# Designing a minibinder against a HEAT repeat protein

The target is a HEAT repeat domain-containing protein from Actinomycetes.

Target sequence: MDNAEVRALAAADGWTYEGDTARDPDSRAFYEAKWSLPGGLSVNYVADELVDARYLVVSGEDDARVREVTTRLAAEVIFWSLDELLVNFDTSVYPAEQTRSVLILGAGSPKRAADPVIMRILEATHHKDARVRRAAVCAMVYSEWPEYREPLAEMIVRETDAQVIHHARIAVQLFEEQ

Starting binder: DDDDDRYLILKIPRSPSKSSDDEDEYLDLVDEALDFFFELLRRLRTSSSSSSSASDSVARFRSRRRNAYDILSL

Here is the predicted structure of the unmutated complex.
Amino acid sequence: MDNAEVRALAAADGWTYEGDTARDPDSRAFYEAKWSLPGGLSVNYVADELVDARYLVVSGEDDARVREVTTRLAAEVIFWSLDELLVNFDTSVYPAEQTRSVLILGAGSPKRAADPVIMRILEATHHKDARVRRAAVCAMVYSEWPEYREPLAEMIVRETDAQVIHHARIAVQLFEEQ
Amino acid sequence: DDDDDRYLILKIPRSPSKSSDDEDEYLDLVDEALDFFFELLRRLRTSSSSSSSASDSVARFRSRRRNAYDILSL
């Protein structure tokens, strides 16, 4: 689905367009568009070039209202289920596919830590290709689950790739400030 | 609780023209992007007041992710 389809949905549902933020490859800024909904809710469209995915973000103070909007969008939008993200990881064979699957699993991680996701991300931290291990660190940062703090610390001790160590140290510091 | 965020990952048909010959190019681009992303994250922790567009994207990312709700469990 592209931006035009999201804009059509927003117009049909009467969302208030708040504006967008242009993509900028020099600063690596993502394209984002925002709408507001009644009840203090908002929906953002994000073209995330880091994980190579596009997603909608439903935000609001009222959890029941956010769930209601999310359920309605799920009926009108084709999106990845968690099970589909897990299967996508399980069926990835080559390092590029595996990297892509790890990043999108991180981006699609639910708010609460889920063991099936943790198991796969931790498996990726043991991958023979350092590029896949690097993607796993990014996926941990995307989820922000405190369950990753101890595994990150263990990874720093075990890891041999300088860039993976560097990224993991940054990630540990981010989790410590939470 | 202030805000609850939900992320819906849009399903995009994969292009069949993307082949394994392009895998190393993709991985190199990802490596560059990850280096950039983690450097921005590191700069945010040092509390330097950067106002670049990239810093704004990372700040919005962290705000949304901190308050993210289960986006794929419907």

All structures and effects on binding described here are computed, and none has been tested by experiment.

1. Carrying L8A and D70H, the modelled complex appears about as stable as that of the starting binder, which remains the baseline. Binder strand residue L8 rests against target T70, L73 and F79 and pairs its backbone with L56; alanine only grazes F79. Binder position 70 makes no lasting contact either way. The pose shifts, and a new salt bridge from binder R62 to target E144 may offset the loss.

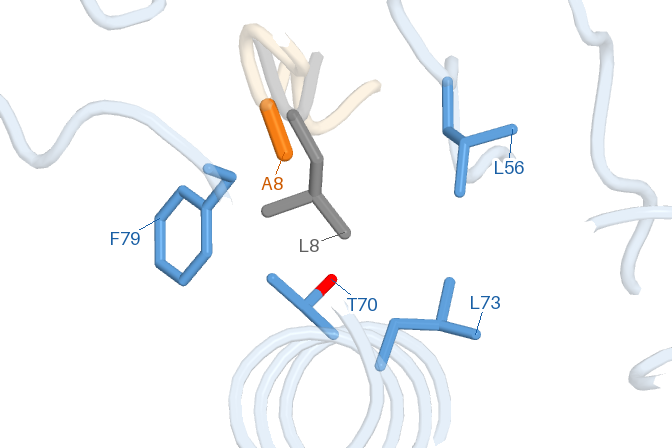
L8A, with the old side chain gray, the new one orange, and target L56, T70, L73 and F79 blue. Here and below, any dashes link polar atoms that lie close in one sampled model; a bond that most other predictions lack is treated as absent in the text.

2. With R6I and A33W, predicted binding improves. Binder I6 keeps the backbone hydrogen bond to target V58 and touches V66 as well as T70. In the binder's first helix, A33 scarcely reaches the target, whereas tryptophan lies against target R28, F30, E49 and L50. Either substitution may help by burying more nonpolar surface, and both enter the baseline.

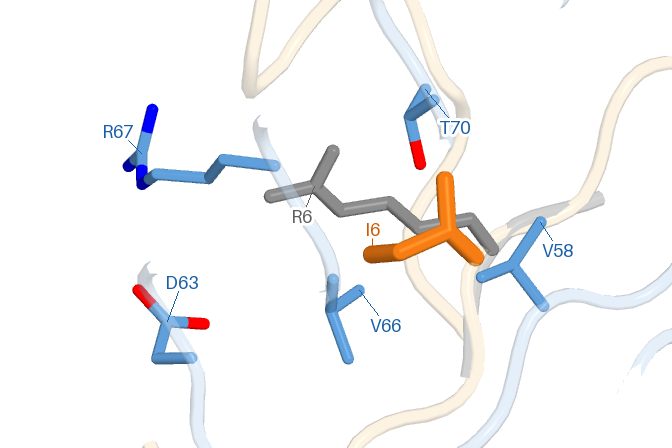
R6I beside target V58, V66 and T70.

3. If the baseline receives R65S and A68G, it is expected to bind more strongly. Binder loop residue R65 contacts target A107; in a shifted pose, serine instead hydrogen-bonds to target E32, K34 and N44, partly through its backbone. Binder G68 gives up only faint contacts. Serine may fit this polar patch, or glycine may let the loop settle there. Both are carried forward.

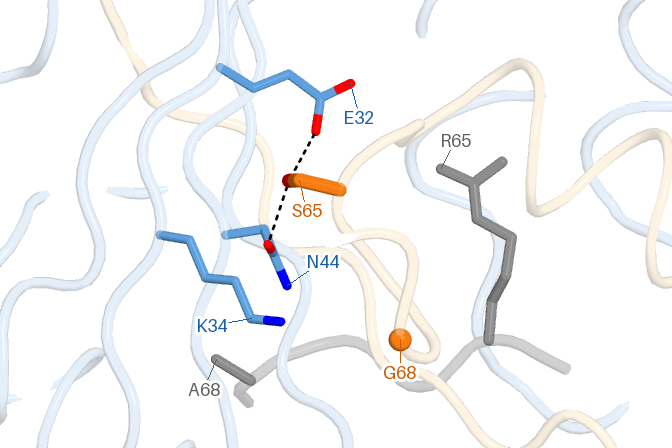
R65S and A68G with target E32, K34 and N44, the old binder overlaid on the new pose.

4. With I9K and F61W, the modelled complex appears far less stable, and the baseline stands. Binder strand residue I9 nestles among target Y55, W80, I104, A107 and G108. Lysine holds no lasting contact, and nearby strand contacts disappear too. Binder W61, in the second helix, keeps only target Y142 of its former partners. A charge in a hydrophobic pocket is the likelier cause, though this round cannot separate the two.

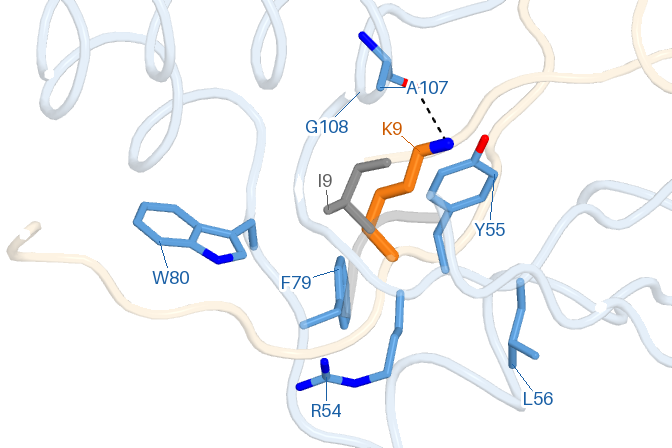
I9K with target Y55, W80, A107 and G108.

5. For Y7F and F61W, predicted binding is essentially unaffected, and neither is kept. Binder F7 meets target Y55 and V57 just as tyrosine does. Binder W61 retains target F30, L50 and Y142, adding a hydrogen bond to Y142. Its tolerance here points to I9K as the problem in round 4.

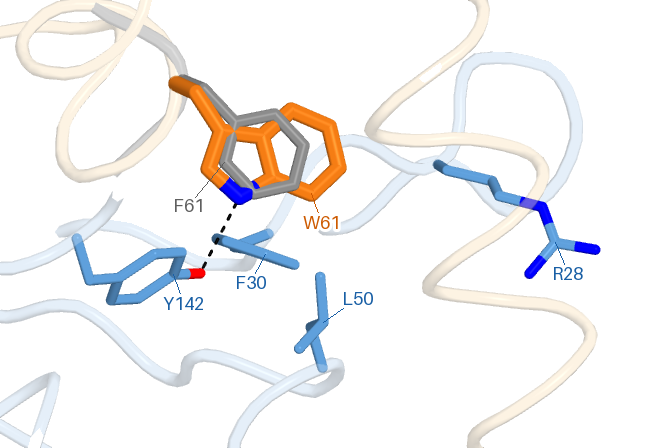
F61W beside target F30, L50 and Y142.

6. Given I9E and R45E, the binder is predicted to bind far less strongly, so both are discarded. Binder E9 loses the pocket and the backbone bond to target W80, and the binder adopts a different pose. Binder E45, in the first helix, still reaches target Q173 and L174. The pocket seems to accept negative charge no better than positive.

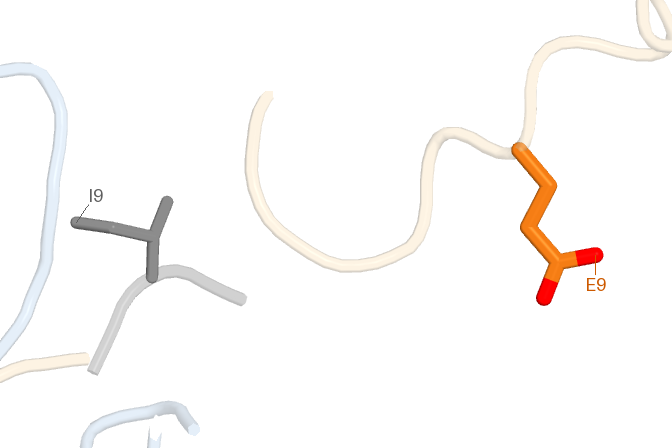
I9E, with the old binder overlaid on the new pose and no target residue near enough to draw.

7. Carrying I9K and D31E, the computed complex appears far less stable than the baseline, which is retained. Binder E31 preserves the first helix's salt bridge to target R134. Binder K9, however, touches only target F79, and the strand again loses its hold on target V57, V58 and S59. The lysine is again the probable cause.

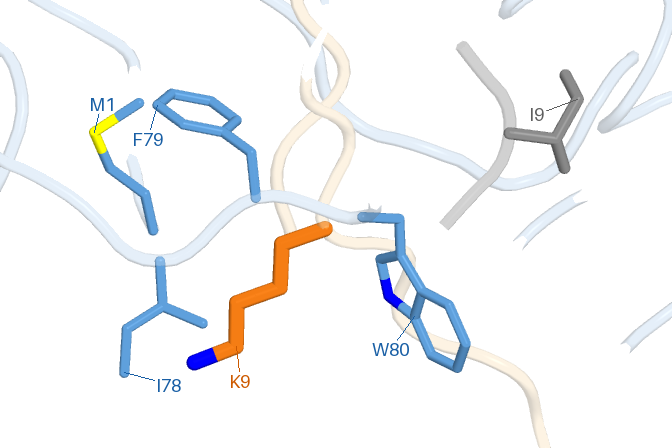
I9K near target I78, F79 and W80, the old binder overlaid on the new pose.

8. With D1M and D4L, predicted binding hardly changes, and the baseline stays. Binder position 1 remains free of lasting contacts. In the same loop, L4 removes a negative charge near target D63 and touches D63, V66, R67 and K111. Losses elsewhere, including binder L41 against target L174, may cancel the benefit.

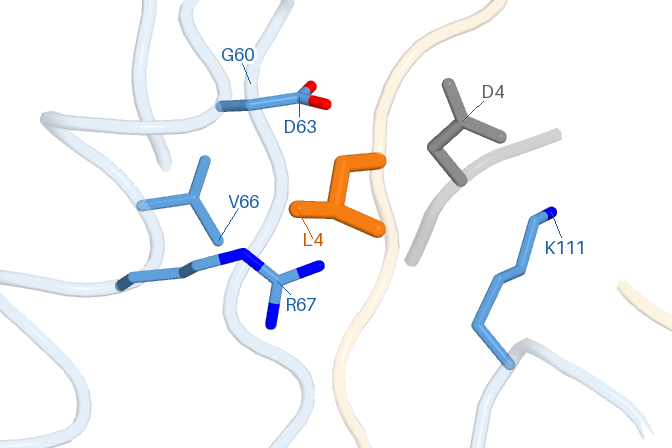
D4L among target D63, V66, R67 and K111.

9. If L8I and R45Q are introduced, the binder is expected to bind about as strongly, and neither is adopted. Binder I8 reproduces leucine's backbone bond and its packing against target T70, L73 and F79. Binder Q45 trades contact with target L174 for a hydrogen bond to the I170 backbone. Both positions seem to allow some variation.

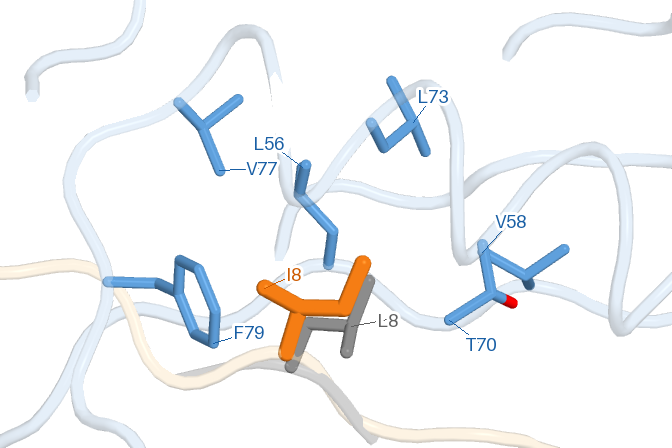
L8I beside target L56, T70, L73 and F79.

10. Bearing D31E and V58H, the modelled complex appears less stable, and the pair is dropped. Binder E31 keeps its salt bridge to target R134. In the second helix, binder V58 sits against target V141 and E144, but histidine only brushes E144 and Q178, and binder F61 loses target L50 and Y142. The larger, more polar ring may unseat this helix, although D31E could contribute.

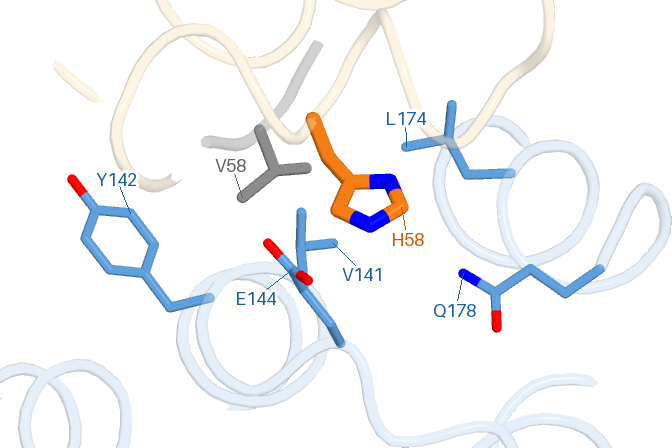
V58H near target V141, Y142, E144 and Q178.

11. Under I9K and Y26F, predicted binding suffers greatly, and the baseline holds. The variant cannot be placed reliably on the target, so its contacts offer no explanation. In the baseline, binder Y26 lies against target A96, T99 and R100. Earlier rounds cast suspicion on I9K, leaving the effect of Y26F unknown.

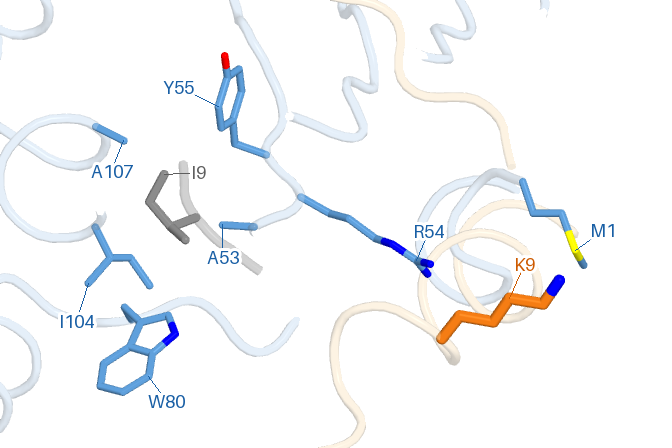
I9K overlaid on the earlier pose, with target Y55, W80, I104 and A107.

12. Given F38Y and A59S, the binder is predicted to bind far less strongly, and both are rejected. Binder F38, in the first helix, lies among target V137, C138, V141, H167 and I170. Tyrosine exchanges packing against V137 and C138 for hydrogen bonds to their backbone. Binder position 59 only skims target E144 either way, so the likelier cost is fitting a hydroxyl into a snug, largely nonpolar site.

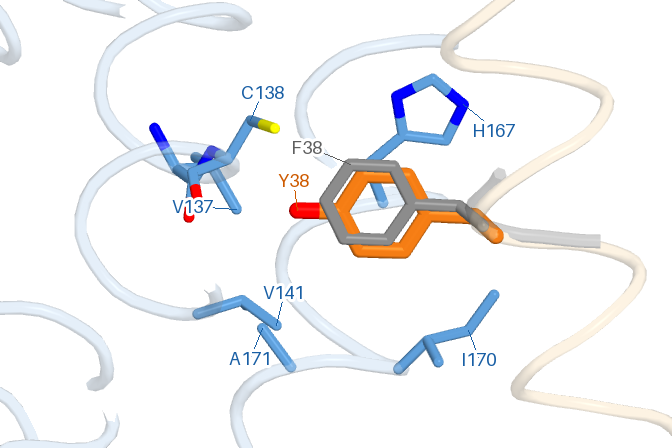
F38Y among target V137, C138, V141, H167 and I170.

13. Carrying E23M and R45M, the modelled complex appears about as stable as the baseline, which is kept. Both methionines extend the first helix's contacts: binder M23 adds target Y94, and binder M45 adds target I170 and E177. Binder L41 meanwhile loses target L174. Extra hydrophobic contact at these positions seems to offer little.

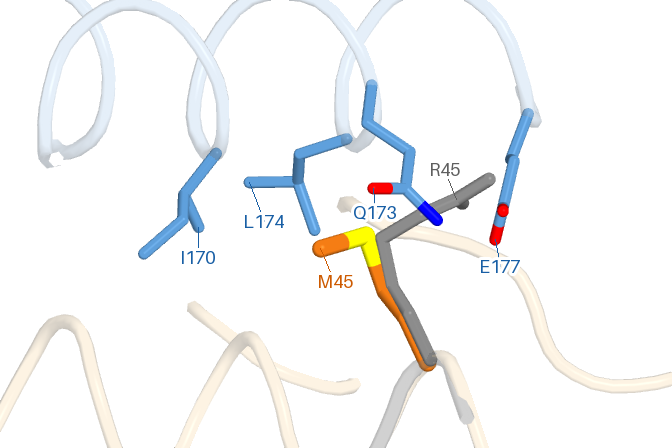
R45M beside target I170, Q173, L174 and E177.

14. For S55Q and S63N, computed binding is much the same, and neither is retained. Binder position 55, in the second helix, stays at the fringe of the interface. Binder loop residue 63 exchanges a hydrogen bond to target E32 for contact with N44, V46 and V57, apparently an even trade.

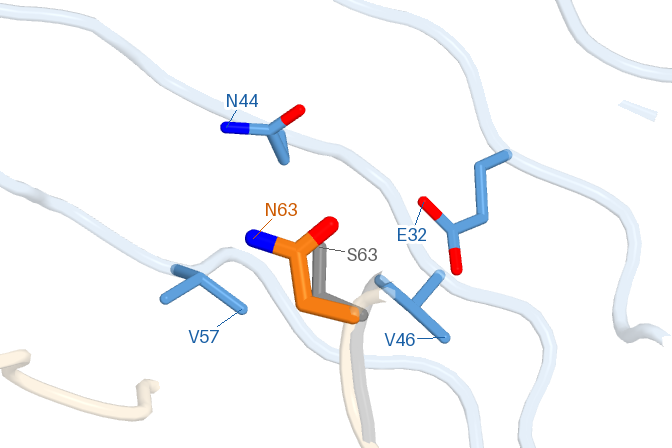
S63N with target E32, N44, V46 and V57.

15. If the binder takes L8I and R64E, it is expected to bind less strongly, so the baseline remains. Binder I8 again keeps leucine's contacts. Binder loop residue R64 touches target A29 and hydrogen-bonds to T21, F30 and E32; glutamate loses all of these, perhaps repelled by E32. Since L8I is tolerated in round 9, R64E is probably responsible.

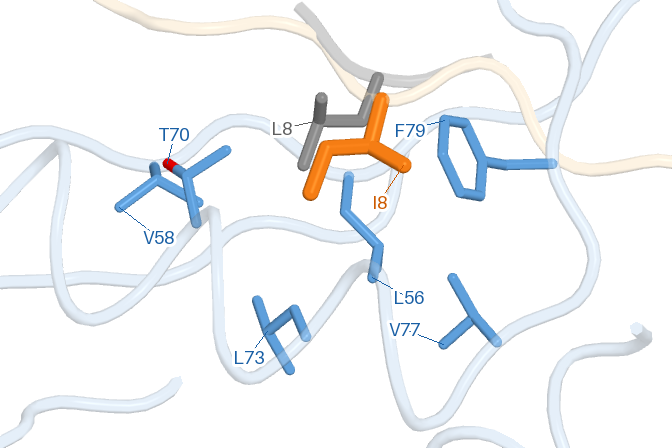
L8I with target L56, T70, L73, V77 and F79.

The best design carries R6I, A33W, R65S and A68G, and is predicted to bind far better than the starting binder, with a confidently modelled interface.

Final binder: DDDDDIYLILKIPRSPSKSSDDEDEYLDLVDEWLDFFFELLRRLRTSSSSSSSASDSVARFRSRSRNGYDILSL

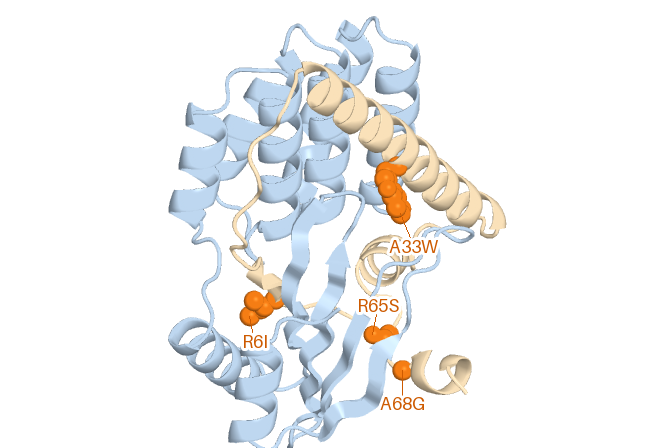
The final complex, with the target pale blue, the binder pale orange and the substituted side chains as orange spheres.

The predictions favor a binder strand that pairs its backbone with target V58, L56 and W80 and presents nonpolar side chains, above all I9 in the pocket by target Y55 and W80. In the binder's first helix, they favor F37 and F38 against target C138 and V141, with an acid at binder position 31 facing target R134. Hydrophobic V58 and F61 appear to seat the binder's second helix, while its R64 and S65 supply hydrogen bonds around target E32. The predicted gains belong to pairs of binder residues: aliphatic I6 with aromatic W33, and small, polar S65 with flexible G68.

Binder positions 8 and 45 appear tolerant. Although every substitution is tested with a partner, the predictions argue most firmly against either charge at binder position 9, and more tentatively against tyrosine at 38, histidine at 58 and glutamate at 64.